Side-chain replacements in a minibinder against a metal-sulfur cluster biosynthetic enzyme

The target is a metal-sulfur cluster biosynthetic enzyme, or possibly one domain of it: MITKEDVLKAIEDVKHPAIDLSLVELGIVKTVEVENNKVKIIFAFPFPNIPIADMLINSIKQPIIGLGAEYEDSIVMMTEEEKQRFLMLEQSAWKGM

The starting design is a minibinder of 77 residues: SRVVRALMALLRELIRQIRQTPAGRRDKLDELFYNGGIYAFALKEALRTGLAPEEEVREVEEVLREFKRVWERIRNQ

Here is the predicted structure of the unmutated complex.
Amino acid sequence: MITKEDVLKAIEDVKHPAIDLSLVELGIVKTVEVENNKVKIIFAFPFPNIPIADMLINSIKQPIIGLGAEYEDSIVMMTEEEKQRFLMLEQSAWKGM
Amino acid sequence: SRVVRALMALLRELIRQIRQTPAGRRDKLDELFYNGGIYAFALKEALRTGLAPEEEVREVEEVLREFKRVWERIRNQ
Repeated sequence: MITKEDVLKAIEDVKHPAIDLSLVELGIVKTVEVENNKVKIIFAFPFPNIPIADMLINSIKQPIIGLGAEYEDSIVMMTEEEKQRFLMLEQSAWKGM
Repeated sequence: SRVVRALMALLRELIRQIRQTPAGRRDKLDELFYNGGIYAFALKEALRTGLAPEEEVREVEEVLREFKRVWERIRNQ
């Protein structure tokens, strides 16, 4: 009964802690797949050693589990095009400094 | 506090690495500035919310200024 639209609405406003944009807008949430009550998230990161990766993942995971979904994720690296877009967004929306 | 001091140590280490990284290593510099920016943001939040003890405030501000200086220097290249 859980739809992809239900999942997207649960996570679309989850923001990065240091960038004033959502994890979806940043491309950190790359793919949302929903089949039956199972939700699979593919995360994409711009760099291999992100100090807050677990916190970012949990900020997406918790709302999805709150829908009653079975949850699964995996991590990939952003493509070069995705990384360049991420860097442009970071520069424009950086909260700190 | 233990958390604030750890964040300062992490940011100081990233500042050191930024200074030692050649300007042509853009991929490495982008990573260091992203990671450093996270630690810098956490320190600014500690100042804003009063979680940084008074004896650490000046030290935190100093590390943040140093990070801003290396950021501005690399941005001008």

All structures and outcomes described here come from computation, and none reflects a measurement of binding.

Round 1 makes the replacements D30I and E31N in the binder's second helix, and the modelled interaction gets much weaker. In the starting design, which serves as the first baseline, Asp30 rests against the target's Phe47 and Leu87, and Glu31 also meets Phe47. The variant cannot be placed reliably on the target, so its contacts are unknown, and losing either acidic residue could be responsible.

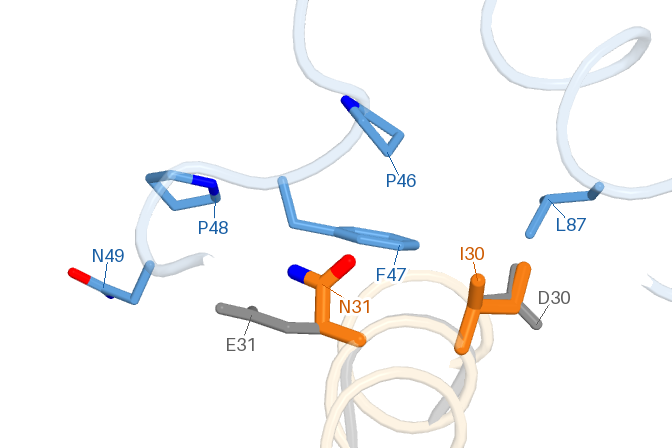
D30I and E31N are overlaid on the earlier pose near target Phe47 and Leu87, with old side chains gray, new ones orange and target residues blue. Throughout, dashed lines are the polar contacts of just the one model drawn; a bond that most other predictions lack is treated as absent in the text.

Round 2 tries G37V, also in the second helix, which is expected to hurt. The binder's Gly37 just grazes target Trp94, and with valine there the model finds no dependable binding position. Glycine has no side chain, so a branched one may crowd a spot where the helix needs to approach the target closely.

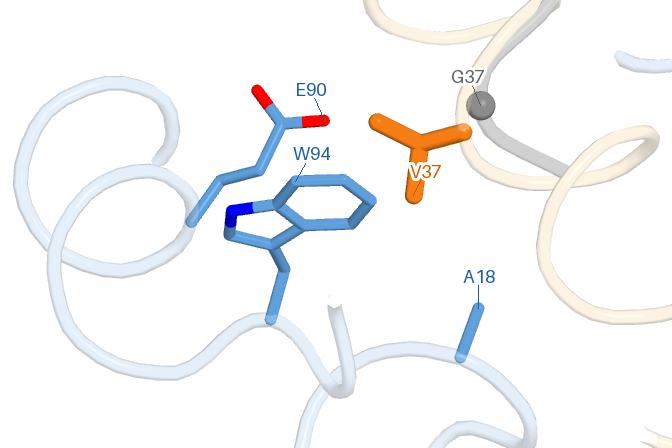
G37V is shown with target Ala18, Glu90 and Trp94.

In round 3, L64R in the third helix makes the modelled interaction stronger. The binder's Leu64 has no lasting contact with the target, whereas arginine forms a hydrogen bond to the backbone of target Gly96. Its length and hydrogen-bond donors probably let it use a partner unavailable to leucine. Elsewhere, binder Lys44 gains a hydrogen bond to the backbone of target Lys95, and binder Arg75 gains a salt bridge with target Glu90. L64R joins the baseline.

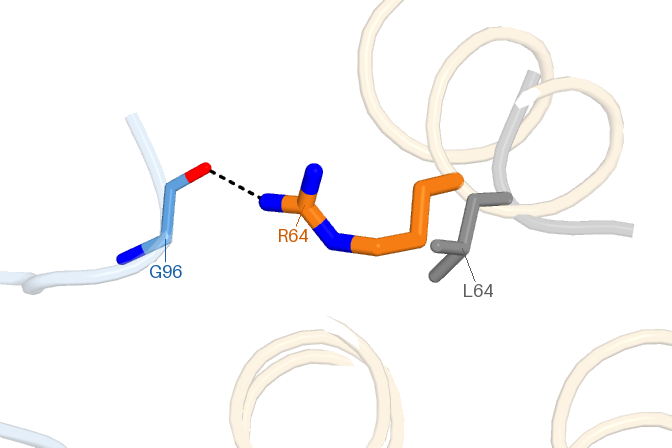
L64R is shown with target Gly96.

Round 4 combines E31K and F41Y in the second helix, a pair expected to hurt badly. Both new residues keep the old partners, with Lys31 against target Phe47 and Tyr41 against target Pro17, Ala18 and Lys95. However, binder Asn35 loses its hydrogen bond to the backbone of target Asn49. Either the reversed charge or the added hydroxyl could be disturbing the fit.

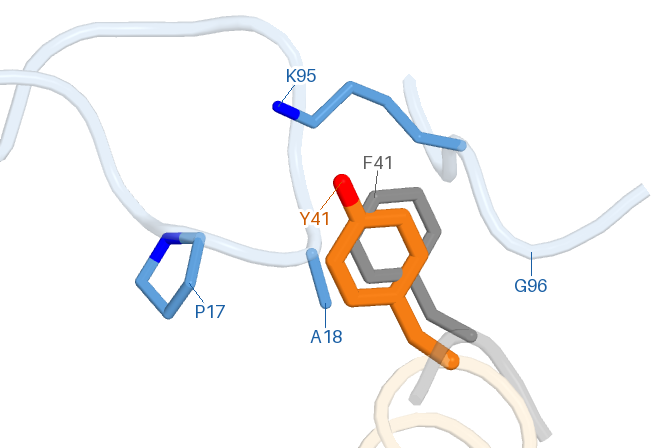
F41Y appears among target Pro17, Ala18, Lys95 and Gly96.

With I38T in round 5, the modelled interaction gets weaker. Ile38, on the binder's second helix, lies against target Pro51 and Ile52, while threonine retains only Ile52. Binder Arg75 also loses its contact with target Gln91. A smaller, more polar side chain seems to cover this nonpolar patch less well.

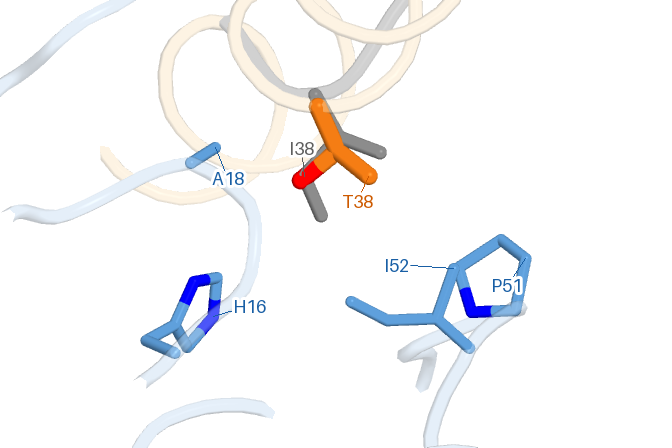
I38T is drawn with target His16, Ala18, Pro51 and Ile52.

Round 6 introduces R75Q in the third helix and is expected to hurt. The binder's Arg75 pairs with the negative charge of target Glu90 and leans on target Gln91. Glutamine, shorter and uncharged, holds neither contact, and binder Trp71 also comes away from target Trp94. The missing salt bridge is a likely part of the cost.

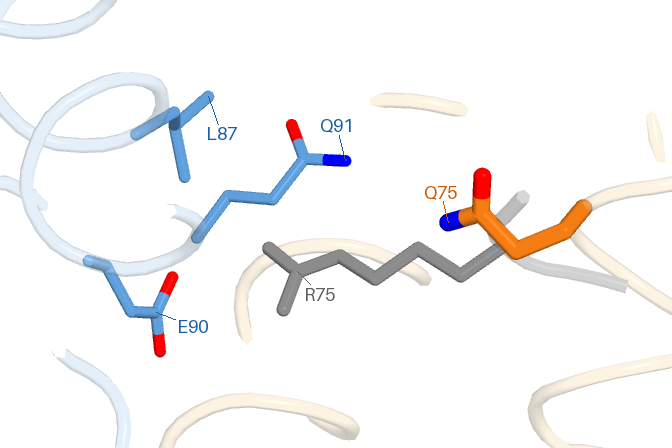
R75Q is shown near target Leu87, Glu90 and Gln91.

F33L, in round 7, leaves the modelled interaction about the same. Neither phenylalanine nor leucine at this second-helix position touches the target consistently, which fits an uneventful exchange of hydrophobic side chains. The baseline keeps Phe33.

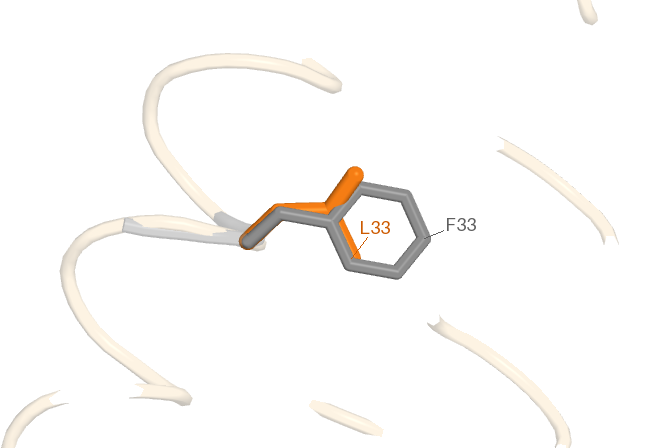
F33L is shown with no target residue close enough to draw.

Round 8 tests R75Y, and the modelled interaction weakens. Tyrosine makes no stable contact in place of arginine's with target Glu90 and Gln91, and binder Trp71 again loses target Trp94. On this baseline, an aromatic ring apparently does not compensate for the lost charge pair.

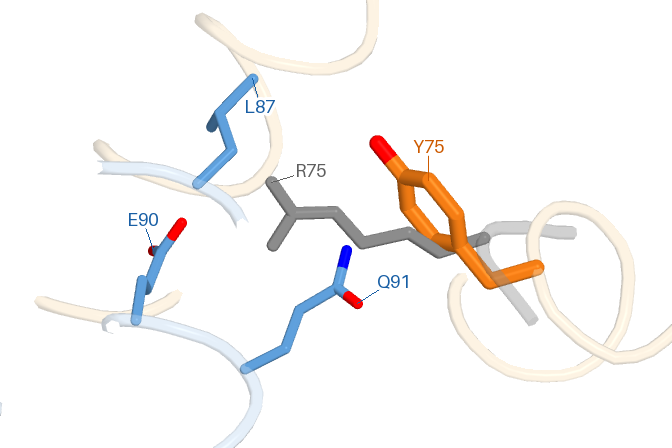
R75Y is drawn beside target Leu87, Glu90 and Gln91.

Round 9 pairs E31L with Y39R, and the modelled interaction becomes far weaker. In the baseline's second helix, Glu31 touches target Phe47 and Tyr39 lies against target Pro51. Aromatic rings often sit well on proline, so arginine may be a poor substitute. The variant has no trustworthy placement, though, and the loss cannot be assigned to either replacement.

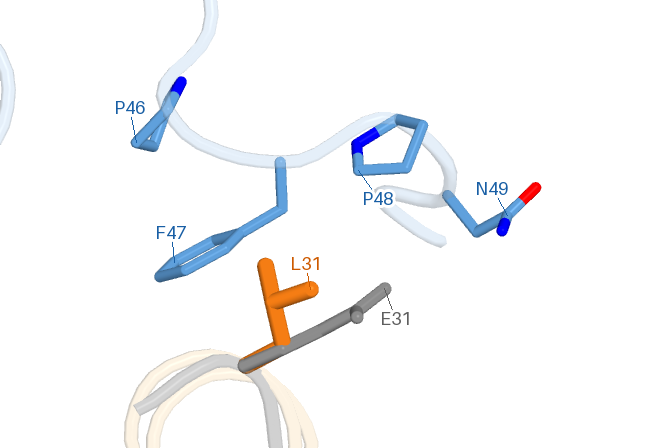
E31L is overlaid on the earlier pose beside target Pro46, Phe47, Pro48 and Asn49.

F41M and F67I, made together in round 10, are expected to hurt severely. The binder's Phe41 contacts target Pro17, Ala18 and Lys95, while its Phe67, in the third helix, has no persistent target partner in this baseline. The new complex is too uncertain to interpret. The cause could lie at the interface or in how the binder's own helices fit together.

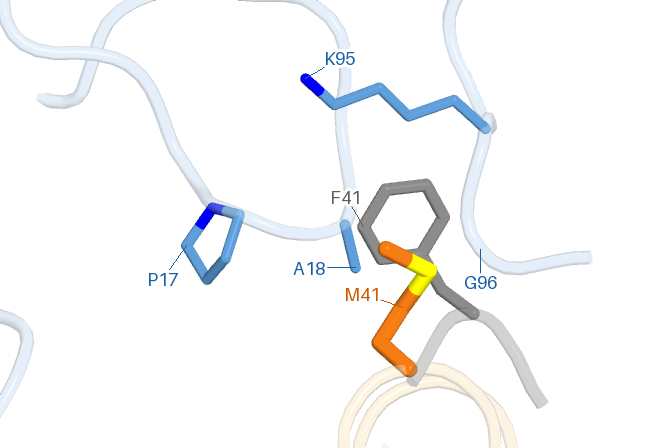
F41M appears with target Pro17, Ala18, Lys95 and Gly96.

Round 11 brings D27Q and Y34W to the second helix, giving a much weaker modelled interaction. Binder Asp27 only brushes target Phe47 and Lys83, but binder Tyr34 forms a hydrogen bond to target His16 and nestles among that residue, Phe47, Ile50 and Phe86. Tryptophan is bulkier and lacks the hydroxyl, which makes Y34W the likelier culprit. That remains an inference, since it is not tested alone and the variant yields no reliable arrangement.

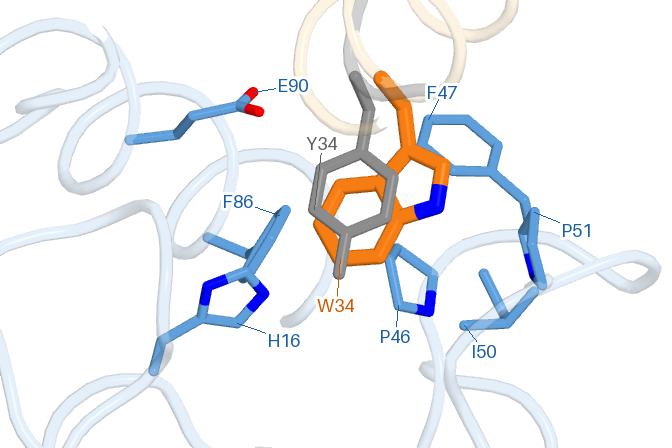
Y34W is shown with target residues including His16, Phe47, Ile50 and Phe86.

In round 12, E31D with R75Q is expected to hurt greatly. The replacements alter the binder's Glu31, next to target Phe47, and remove the charge that pairs with target Glu90, and the model cannot position the result with confidence. R75Q alone costs less on the same baseline, which suggests that shortening the acid at position 31 adds harm even though its charge is preserved.

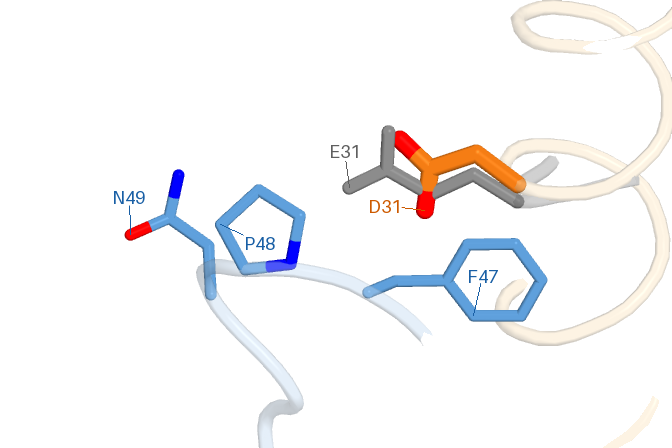
E31D is drawn near target Phe47, Pro48 and Asn49.

Round 13 makes D27I and E31I, and the modelled interaction weakens sharply. Both binder acids sit near target Phe47, and Asp27 is also close to target Lys83. No credible binding position emerges for the isoleucine variant. Losing negative charge or putting two beta-branched residues into a helix might explain this, and a nearby aromatic ring evidently does not guarantee a gain from hydrophobic replacements.

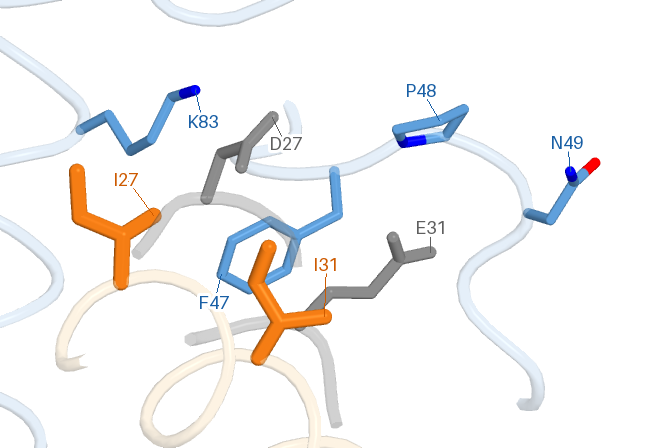
D27I and E31I appear with target Phe47, Pro48, Asn49 and Lys83.

R75D, in round 14, is expected to hurt. Aspartate gives up the salt bridge with target Glu90 and only skims target Gln91. Binder Glu31 gains a hydrogen bond to target Asn49, but that does not offset the loss. Glutamine, tyrosine and aspartate all fall short on this baseline, consistent with a contribution from arginine's positive charge and reach.

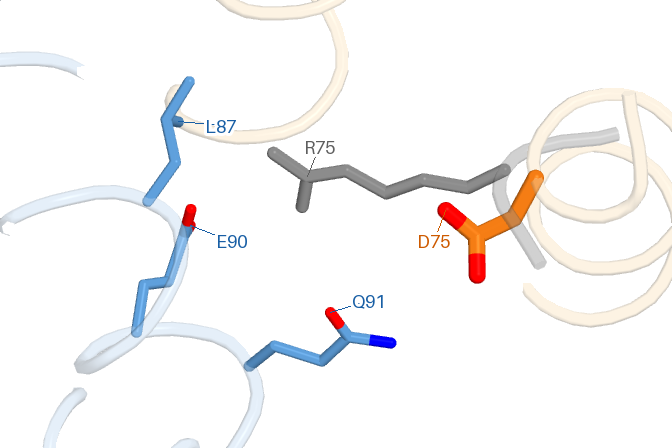
R75D is shown beside target Leu87, Glu90 and Gln91.

Round 15 makes the replacement F41V, and the modelled interaction gets much stronger. Valine keeps phenylalanine's contacts with target Ala18 and Lys95 but trades target Pro17 for Trp94. Binder Lys68 also gains contact with target Trp94, while binder Trp71 loses target Met97. The compact hydrophobic side chain may let the target's Trp94 loop settle closer to the binder, room that the larger tyrosine and methionine of the earlier pairs might not offer. F41V is carried forward with L64R.

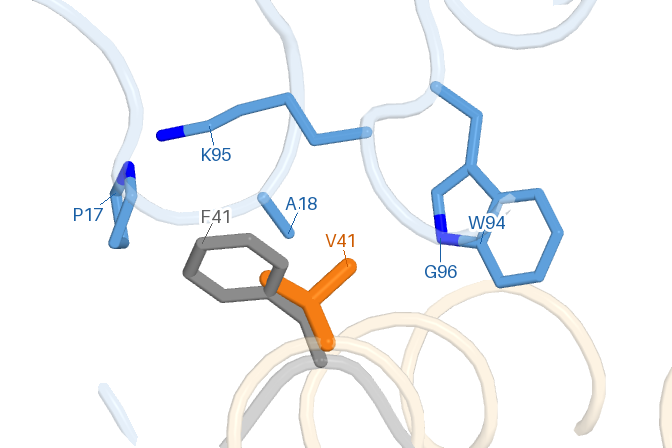
F41V is drawn among target Pro17, Ala18, Trp94, Lys95 and Gly96.

Round 16 combines F33L and R75Y, which together are expected to help. Binder position 33 makes only glancing contact with target Glu90 both before and after. At position 75, the salt bridge to Glu90 gives way to a tyrosine lying against target Gln91, and binder Trp71 now meets Gln91 too. Earlier, F33L alone is neutral and R75Y alone is unfavorable. The interface around binder Val41 may suit tyrosine better, or the two replacements may cooperate, but neither is isolated in this background. Both enter the baseline.

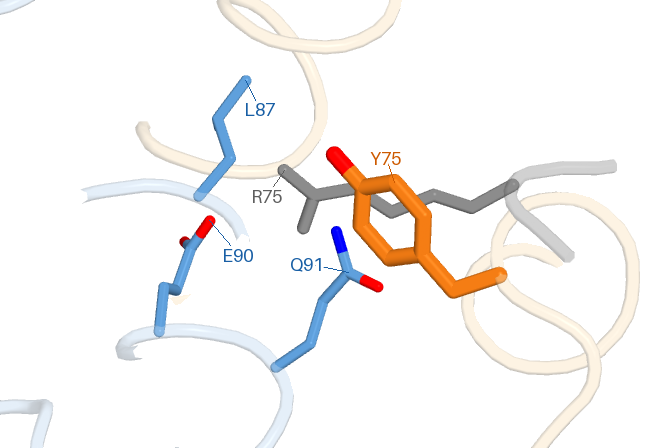
R75Y is shown near target Leu87, Glu90 and Gln91, with the old binder overlaid on the new pose.

With G37W and W71T in round 17, the modelled interaction gets weaker. In the baseline, Gly37 makes a backbone hydrogen bond to target Trp94, and Trp71 in the third helix spans target Glu90, Gln91 and Trp94. The new Trp37 touches target Trp94 and Met97 and hydrogen-bonds to the backbone of target Lys95, while Thr71 reaches only Met97. Binder Glu31 gains hydrogen bonding to target Asn49, and binder Leu33 meets Trp94. However, binder Ala40 and Val41 lose Trp94, and binder Tyr39 loses target Pro51. The new contacts seem to displace a better arrangement, although the share of each replacement is unknown.

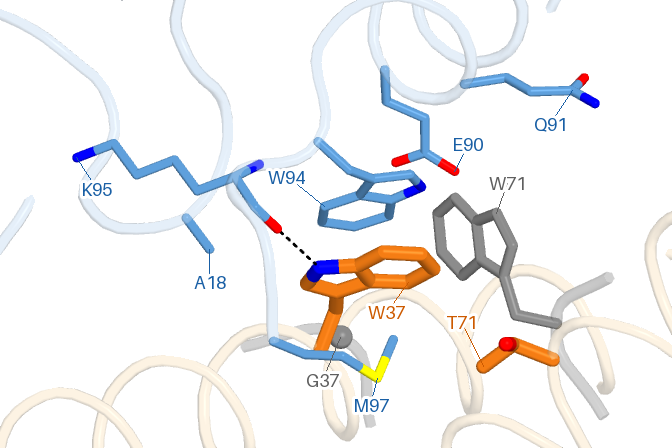
G37W and W71T appear with target Ala18, Glu90, Gln91, Trp94, Lys95 and Met97.

Round 18 tries I38L, which is expected to make little difference. Leucine preserves the contacts with target Pro51 and Ile52, although binder Asn35 loses its hydrogen bond to the backbone of target Asn49 and binder Tyr39 slips off Pro51. Taken with the threonine result, this suggests that hydrophobic bulk matters more here than exact branching. Ile38 stays in the baseline.

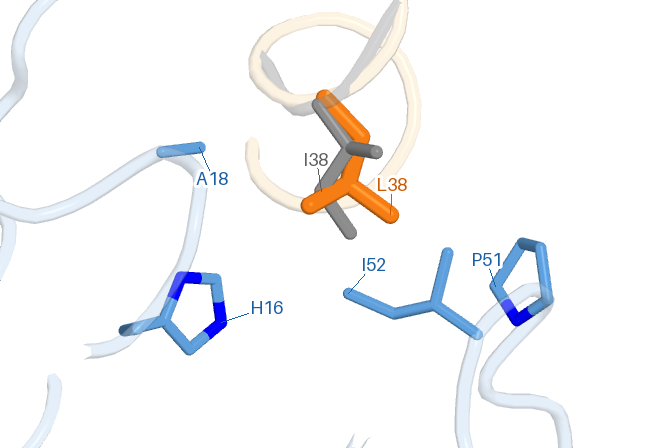
I38L is drawn with target His16, Ala18, Pro51 and Ile52.

In round 19, D30M and F67V leave the modelled interaction far weaker. Binder Asp30 lies against target Phe47 and Leu87, and binder Phe67 now rests on target Trp94. The variant's placement is too doubtful to show what becomes of these contacts. Each position also features in an earlier unfavorable pair, but neither is changed alone, so the cause stays unresolved.

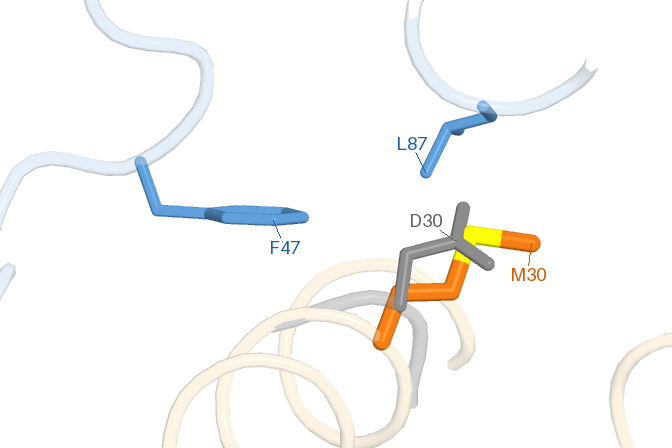
D30M is shown with target Phe47 and Leu87.

The best design overall is the baseline from round 16, carrying F33L, F41V, L64R and R75Y. Its interface is predicted with confidence, and its modelled interaction is much stronger than that of the starting design. Its sequence is: SRVVRALMALLRELIRQIRQTPAGRRDKLDELLYNGGIYAVALKEALRTGLAPEEEVREVEEVRREFKRVWERIYNQ

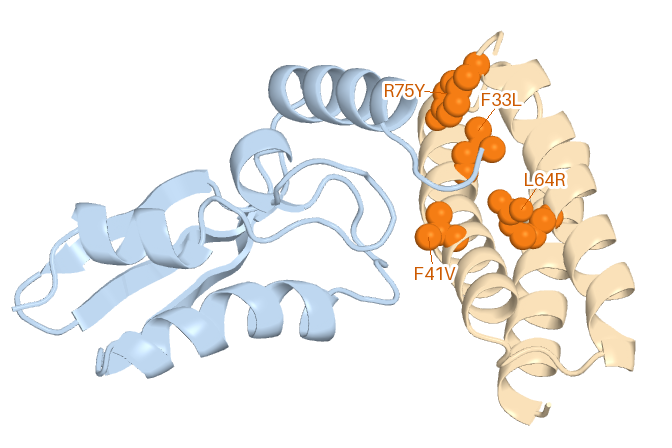
The whole final complex shows the target in pale blue, the binder in pale orange and the side chains that differ from the start as orange spheres.

The predictions favor a binder whose second helix covers the target's nonpolar loop residues. Binder Tyr34 supplies a ring among target His16, Phe47, Ile50 and Phe86, along with a hydrogen bond to His16. Position 38 suits isoleucine or leucine against target Pro51 and Ile52, flanked by binder Asn35 bonding to the backbone of target Asn49 and binder Tyr39 on Pro51. Near target Trp94, small binder residues are favored: glycine at 37, the existing alanine at 40 and especially valine at 41.

On the third helix, the favored design surrounds target Trp94 with its Phe67, Lys68 and Trp71. Long basic side chains, Arg64 here and Lys44 on the second helix, reach the target's backbone from Lys95 to Met97. Binder position 75 depends on context: arginine facing target Glu90 does best while Phe41 is present, whereas tyrosine against target Gln91 is favored in combination with Val41 and Leu33.

The predictions argue against added bulk at binder position 37, a small polar residue at 38, and glutamine or aspartate at 75. They also favor leaving the binder's Asp27, Asp30, Glu31, Tyr34, Tyr39 and Phe67 in place. Every variant that alters one of them is predicted to bind much more weakly, although that evidence comes entirely from paired replacements.